# Replacements in a minibinder against Bacteroidales ferritin

Our target is ferritin from Bacteroidales.

Target sequence: MDKRIEYAVNELINAELWSANLYLSLQVYFEEQQLAELASWVNLQSQDNMSRICRMIESIYRSKGSVLIREMKRDAWDWNNTLHALNELIKHEKYMAEQIEILLVLTENVDVAFHAFVREIYLQKRFTSRIFIELLHIFTQEKRWRLPLNIDLNNRENES

Starting binder: MRDEFLELHKAVQEALAKAGNDKEKIREIKDANDAVFNFIAEEGVTPETLRAGVKKLREKVKR

The two are predicted to dock like this:
């Protein structure tokens, strides 16, 4: 594996780990606010983070590279209200899509199978970001989080 | 190794579900999760360190 690609994969692994812990904090907050569907959704995102981390670690080991996990610093994730939490989540989804896009560009024309995997997770993040923006619009206008979350949020969009 | 990562995450989720609204327990679970990942960062990522991390997390959250 190219050293620049190995570095970028390790950066994404660490971003994904941080992301999983952010989703755990949001899950707790949404449950406290009695927003069970949002809590369930971030729980699902956290599970997807861990699955992707495992695939990336296996890719590094297959190339006889090294996995470098940095110290996990938990920011003081204090949510003023549900709107604040949702805005921070949207910012986070954009950030993650940007980090995945860096890897997508670096892997273009280098490793067809690995590039396809990166493209899959990039499209997944683009899809979840779009869903979250729609949920924010619904929340700000109607305060009806109990209905829209049974829409297919588990990445049923085309993954190929 | 995939199984060990997923088991670690599952342990956190199960503990959070059992804690319900117990804010002190929730804090303990999040602190235990952070400590486990810092342990893995210091020791390196291997099936052995991940299994040790799962064991550490489950022991801390059983109380």
């Amino acid at each position: 594996m190219d050293k620049r690609i190995e570095y970028a994969v390790n950066e994404l692994i660490n971003a994904e780990l941080w992301s999983a812990n952010l989703y755990l904090s949001l899950q707790v907050y949404f449950e406290e606010q009695q927003l069970a569907e949002l809590a369930s959704w971030v729980n699902l995102q956290s599970q997807d983070n861990m699955s992707r981390i495992c695939r990336m670690i296996e890719s590094i080991y297959r190339s006889k590279g090294s996995v470098l996990i940095r110290e996990m610093k938990r920011d003081a994730w204090d949510w003023n209200n549900t709107l604040h939490a949702l805005n921070e989540l949207i910012k986070h989804e954009k950030y993650m899509a940007e980090q995945i896009e860096i890897l997508l560009v670096l892997t273009e024309n280098v490793d067809v199978a690995f590039h396809a995997f990166v493209r899959e997770i990039y499209l997944q993040k683009r899809f979840t970001s779009r869903i979250f923006i729609e949920l924010l619009h619904i929340f700000t206008q109607e305060k009806r989080w109990r209905l829209p979350l049974n829409i297919d949020l588990n990445n049923r969009e085309n993954e190929s | 190794m995939r199984d060990e990562f997923l088991e670690l995450h599952k342990a956190v989720q199960e503990a959070l579900a059992k804690a319900g609204n117990d804010k002190e327990k929730i804090r303990e679970i999040k602190d235990a999760n952070d400590a486990v990942f810092n342990f893995i960062a210091e020791e390196g990522v291997t099936p052995e360190t991940l299994r040790a991390g799962v064991k550490k997390l489950r022991e801390k959250v059983k109380r």

Every structure here, and every judgment that binding rises, falls or holds, comes from computation rather than measurement.

## 1. Leu16Ala

If we introduce Leu16Ala into the binder's first helix, we see about the same predicted binding. Alanine removes most of a hydrophobic side chain, but neither version can be placed reliably on ferritin, so we have no contacts to compare. The starting design remains our reference, meaning the best design so far.

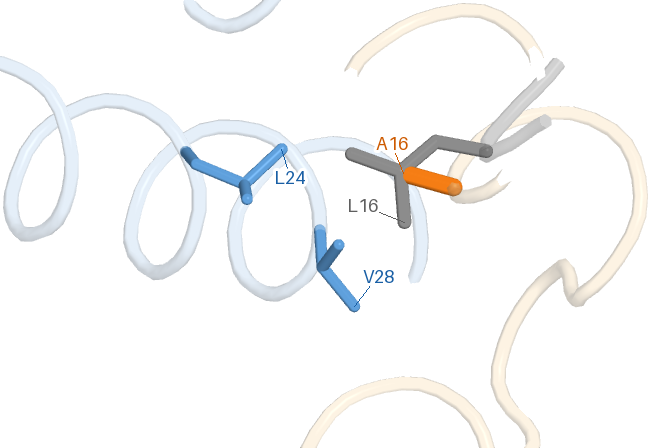
Leu16Ala, with the old side chain in gray, the new one in orange, and target Leu24 and Val28 in blue. Throughout, dashed lines are the polar contacts of just the one model drawn; the text follows the consensus of the predictions, so the two can differ.

## 2. Asn33Ser

With Asn33Ser introduced in the binder's second helix, predicted affinity falls. Serine is still polar but has a shorter reach. Without a trustworthy binding geometry, we cannot say whether that costs a hydrogen bond.

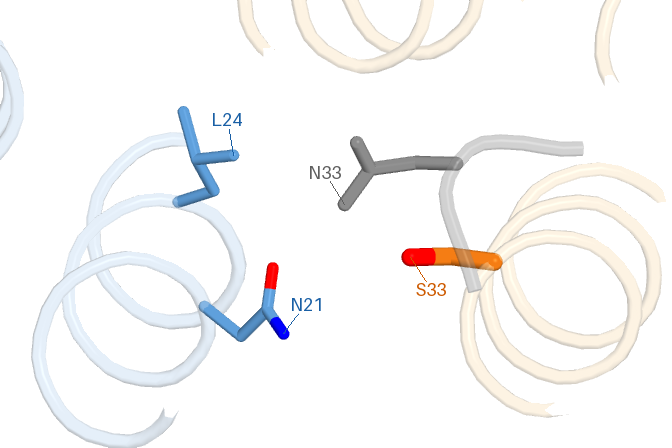
Asn33Ser with target Asn21 and Leu24.

## 3. Phe5Ile

Next we evaluate Phe5Ile, and the mutant is predicted to bind more loosely than the reference. A flat aromatic ring on the first helix becomes a smaller, branched hydrocarbon. Docking is uncertain for both, though the result suggests that hydrophobicity alone is not enough here.

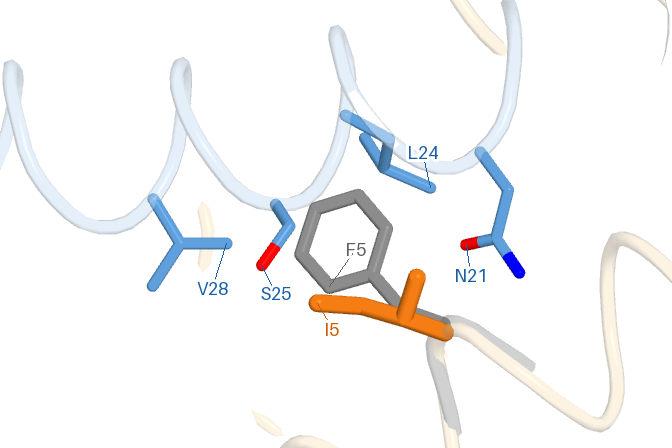
Phe5Ile, the old binder laid onto the new pose, with target Asn21, Leu24, Ser25 and Val28.

## 4. Ile40Thr

The computed binding call for Ile40Thr is a loss. Threonine keeps the branching at this second-helix position but is smaller and carries a hydroxyl. Losing nonpolar surface may matter, although we have no dependable contacts to check.

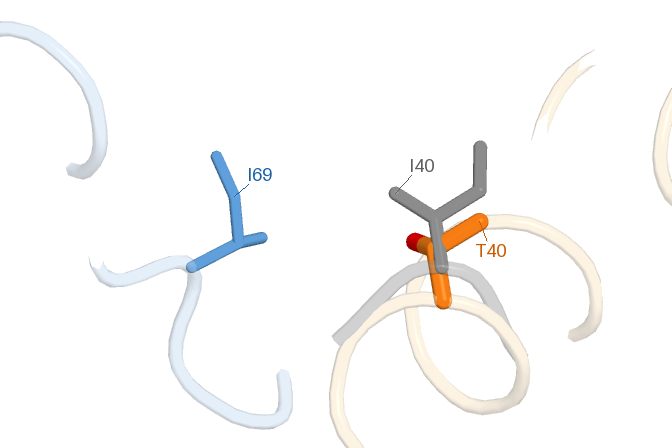
Ile40Thr with target Ile69.

## 5. Met1Leu

If we introduce Met1Leu, we see looser predicted binding. This is the binder's first residue, just ahead of the first helix. Both side chains are hydrophobic, and the uncertain structures leave the difference unexplained.

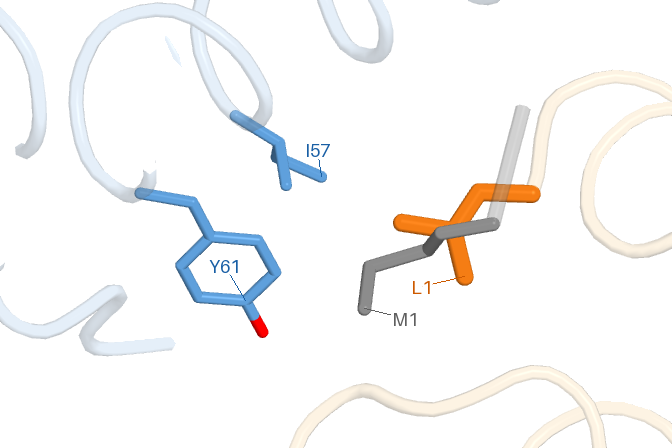
Met1Leu with target Ile57 and Tyr61.

## 6. Phe37Leu

With Phe37Leu introduced, modelled affinity holds about steady. The second helix loses an aromatic ring but stays hydrophobic at this spot. Neither version settles convincingly onto the target, and we keep phenylalanine.

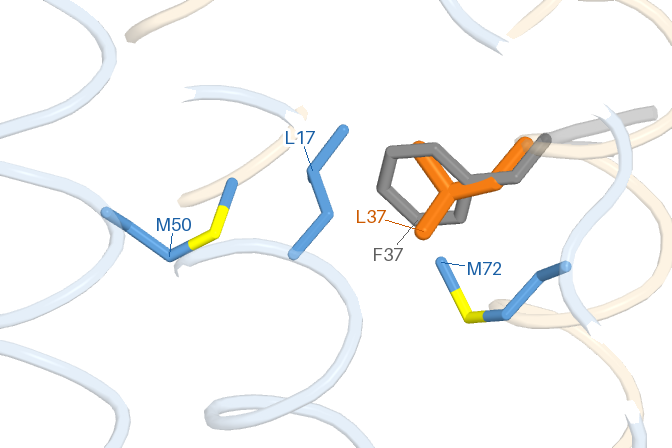
Phe37Leu with target Leu17, Met50 and Met72.

## 7. Lys23Gly

Now we evaluate Lys23Gly, and the mutant is predicted to bind about as tightly as the reference. Glycine removes a positive charge and adds backbone freedom early in the second helix. The binder's placement stays unresolved, and we keep lysine.

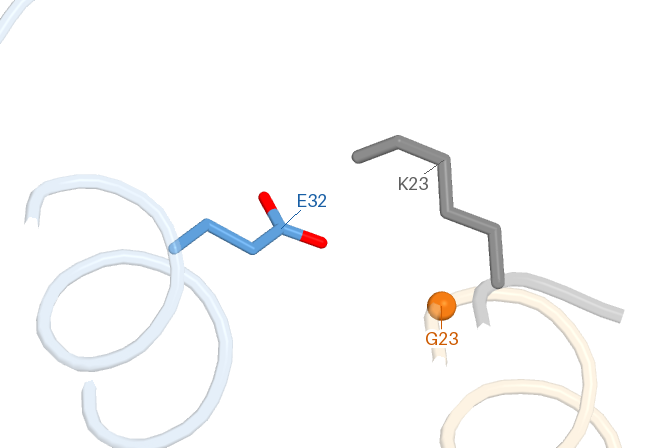
Lys23Gly with target Glu32.

## 8. Asn33Gln

The computed call for Asn33Gln is a loss of binding. Glutamine keeps the amide and extends it by one carbon. Since serine also loses, this second-helix position may prefer asparagine's particular reach, though neither mutant gives reliable contacts to confirm that.

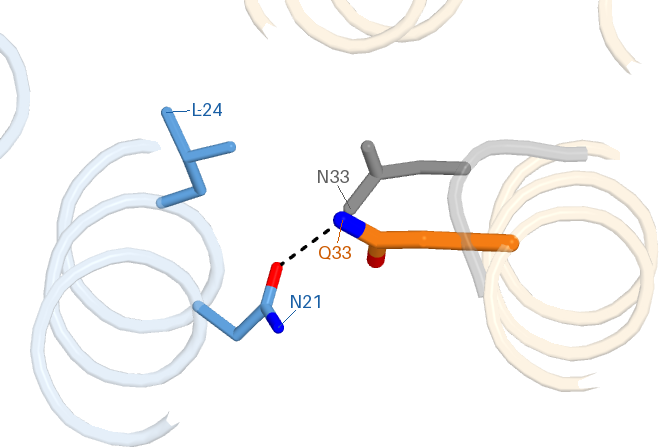
Asn33Gln with target Asn21 and Leu24.

## 9. Ala41Tyr

If we introduce Ala41Tyr, predicted binding loosens. A methyl group late in the second helix becomes a bulky phenolic side chain. Crowding is a possible reason, but the complex is too uncertain to show it.

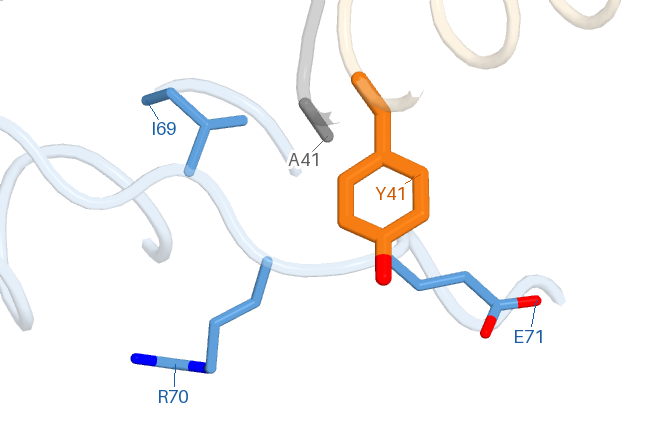
Ala41Tyr with target Ile69, Arg70 and Glu71.

## 10. Gln13Val

With Gln13Val in the first helix, predicted affinity falls. Valine's side chain cannot form hydrogen bonds, and its branching next to the backbone suits helices less well. With no secure placement, we cannot separate these effects.

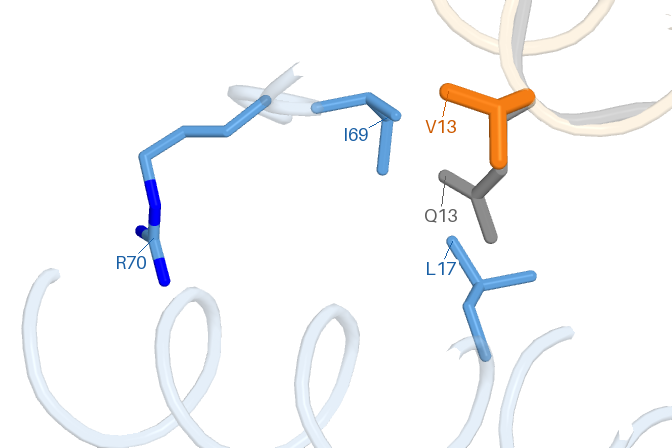
Gln13Val, the old binder laid onto the new pose, with target Leu17, Ile69 and Arg70.

## 11. Gln13Ile

At the same position we evaluate Gln13Ile, and the mutant is a looser predicted binder than the reference. Contacts are again unreliable. Isoleucine is larger than valine but likewise branched and nonpolar, which points to those shared properties as the likely trouble.

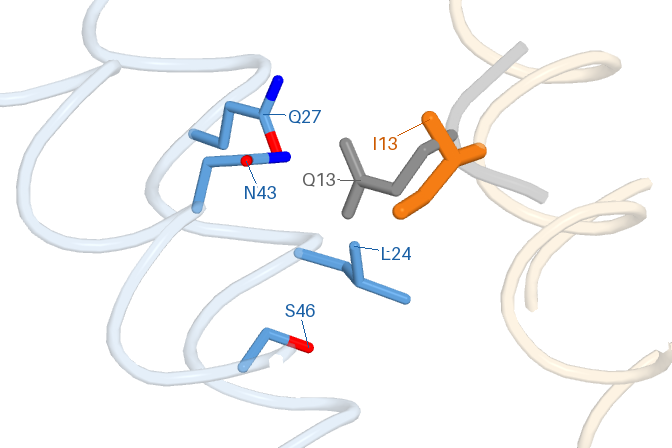
Gln13Ile with target Leu24, Gln27, Asn43 and Ser46.

## 12. Leu6Met

The computed binding call for Leu6Met is a large gain. Where the starting design has no well-defined position on ferritin, this mutant has one, with Met6 on its first helix resting against target Met50 and Ser51.

Methionine is unbranched and more flexible than leucine, so it may adapt better to this surface. That is an inference, since we have no dependable leucine contacts for comparison. We carry Leu6Met forward as the new reference.

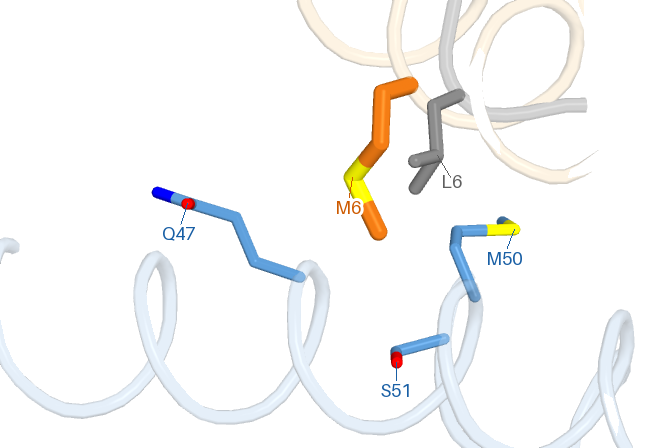
Leu6Met with target Gln47, Met50 and Ser51.

## 13. His9Tyr

If we introduce His9Tyr, we see far looser predicted binding. In the reference, His9 sits one helical turn from Met6, hydrogen bonding to target Asn43 and lying against Ser46 and Gln47. With tyrosine, the binder loses its defined placement. The longer side chain probably fits poorly into a polar patch that accommodates histidine's compact ring.

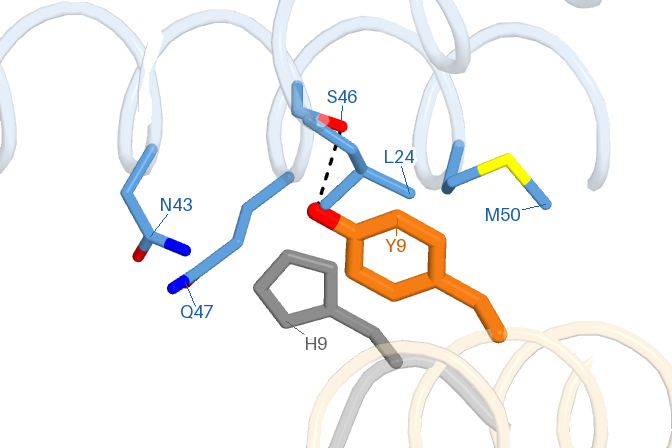
His9Tyr with target Leu24, Asn43, Ser46, Gln47 and Met50.

## 14. Ile40Lys

With Ile40Lys introduced, modelled affinity falls sharply. Ile40, on the second helix, makes a hydrophobic contact with target Ile69 in the reference, while the mutant has no reliable docking. A charge is plausibly unwelcome beside that nonpolar partner, and the earlier loss with threonine also fits a dislike of polarity here.

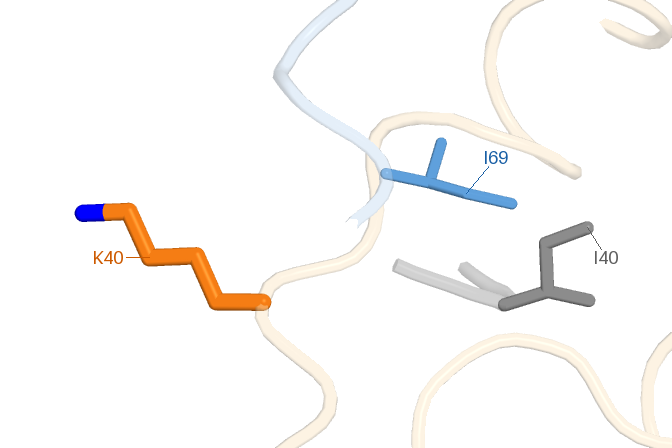
Ile40Lys, the mutant laid onto the reference's pose, with target Ile69.

## 15. Asp31Ala

Here we evaluate Asp31Ala, and the mutant is predicted to bind far more loosely than the reference. Asp31, on the second helix, forms a salt bridge with target Arg74. Alanine cannot supply that negative charge, and the binding geometry becomes uncertain. We can infer that the charge pair helps hold the helix in position.

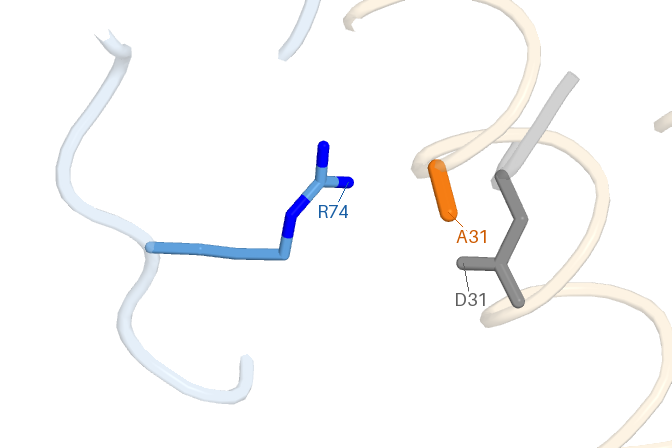
Asp31Ala with target Arg74.

## 16. Gln13Ser

The computed binding call for Gln13Ser is a loss. Gln13 hydrogen bonds to target Gln27, whereas serine bonds to target Asn43. The binder's His9 gives up Asn43, bonds to target Ser46 and touches Met50, while the binder's Ile40 loses contact with target Ile69.

So keeping a hydrogen bond is not sufficient. Taken with valine and isoleucine, this suggests that position 13 benefits from both length and polarity, although several contacts move at once. The Leu6Met design remains the reference.

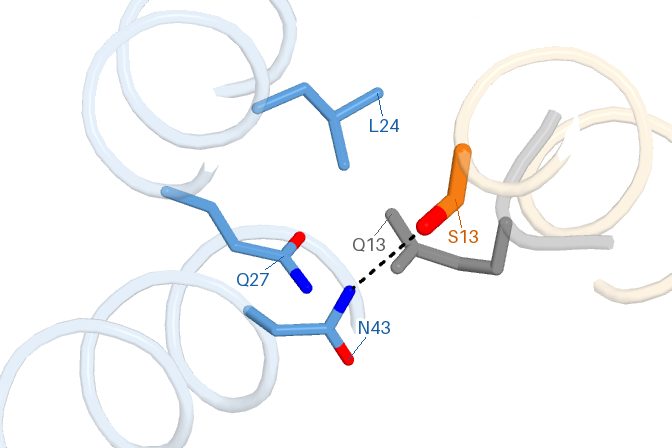
Gln13Ser with target Leu24, Gln27 and Asn43.

## 17. Phe37Trp

If we introduce Phe37Trp, we see tighter predicted binding. Phenylalanine on the second helix sits against target Leu17 and Met50, and tryptophan keeps both while also reaching Ile69. The binder's His9 gains contacts with target Leu24 and Met50 and moves its hydrogen bond from Asn43 to Ser46. Meanwhile, binder Gln13 loses its bond to target Gln27, and binder Ile40 parts from Ile69.

The larger ring system plausibly covers this hydrophobic patch more fully. Size is no simple rule, however: the smaller leucine makes little difference, albeit in a design without a settled placement. We carry Phe37Trp into the reference.

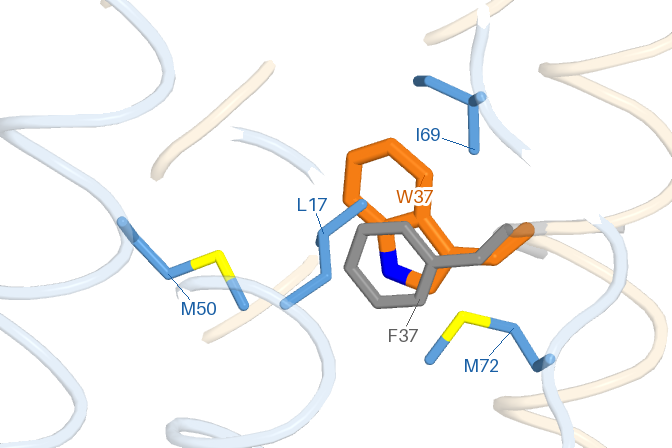
Phe37Trp with target Leu17, Met50, Ile69 and Met72.

## 18. Arg2Val

With Arg2Val introduced, predicted affinity falls steeply. Arg2, at the start of the first helix, only grazes target Ser51, Cys54 and Glu58, while valine rests against Glu58. Binder Met6, Lys23 and Ala41 gain contacts with target Cys54, Glu32 and Arg70, respectively. But binder His9 and Gln13 both lose hydrogen bonds to target Ser46, and His9 leaves target Leu24.

Arginine's light contacts hardly explain so large a loss. Its charge may help orient the binder through attraction to Glu58, and the rearranged polar patch may add to the cost. We keep arginine.

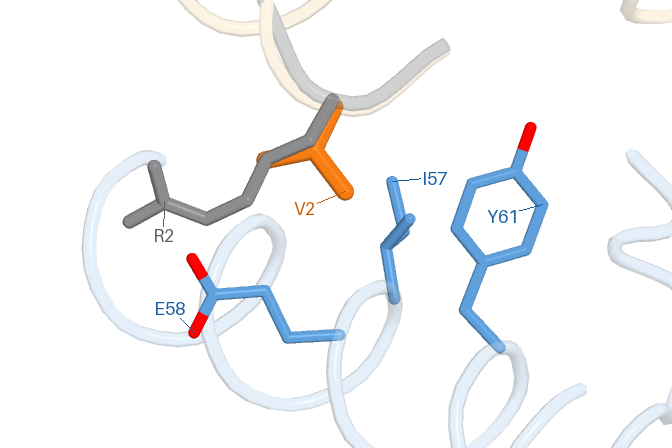
Arg2Val, the old binder laid onto the new pose, with target Ile57, Glu58 and Tyr61.

## What this target wants from a binder

The best design overall is Leu6Met+Phe37Trp, predicted to bind far better than the start, with a confidently modelled interface.

Final binder: MRDEFMELHKAVQEALAKAGNDKEKIREIKDANDAVWNFIAEEGVTPETLRAGVKKLREKVKR

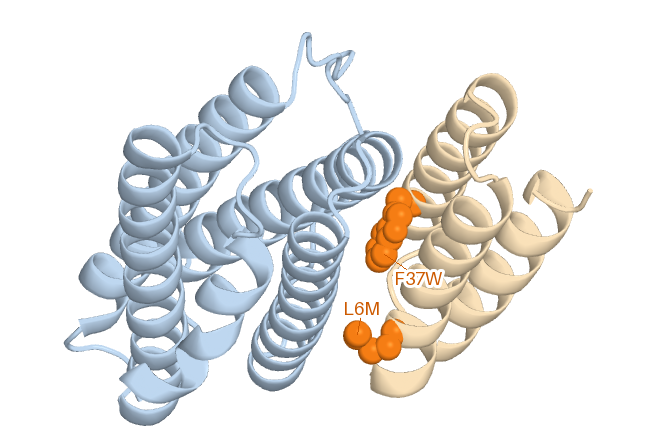
The final complex, with the target pale blue, the binder pale orange, and the side chains from Leu6Met+Phe37Trp as orange spheres.

The predictions favor hydrophobic side chains from both binder helices gathered around target Met50. These are a flexible methionine at 6, a broad tryptophan at 37 that also reaches target Leu17 and Ile69, and a phenylalanine at 5 that also covers target Ile53, Cys54 and Ile57.

Around that core, they favor polar groups of suitable reach. In the final model, compact His9 bonds to target Ser46, the longer Gln13 to target Asn43 and Ser46, and Asn33 to target Asn21. Acidic Asp31 pairs with target Arg74. The predictions also favor keeping Met1, Arg2, a hydrophobic Ile40, and a small Ala41 against target Ile69.

They argue against tyrosine at binder positions 9 or 41, isoleucine at 5, short or branched nonpolar residues at 13, a change of length at 33, and polarity at 40. Removing the charged side chain at 2 or 31 is especially costly in these models, even though Arg2 makes only light contact.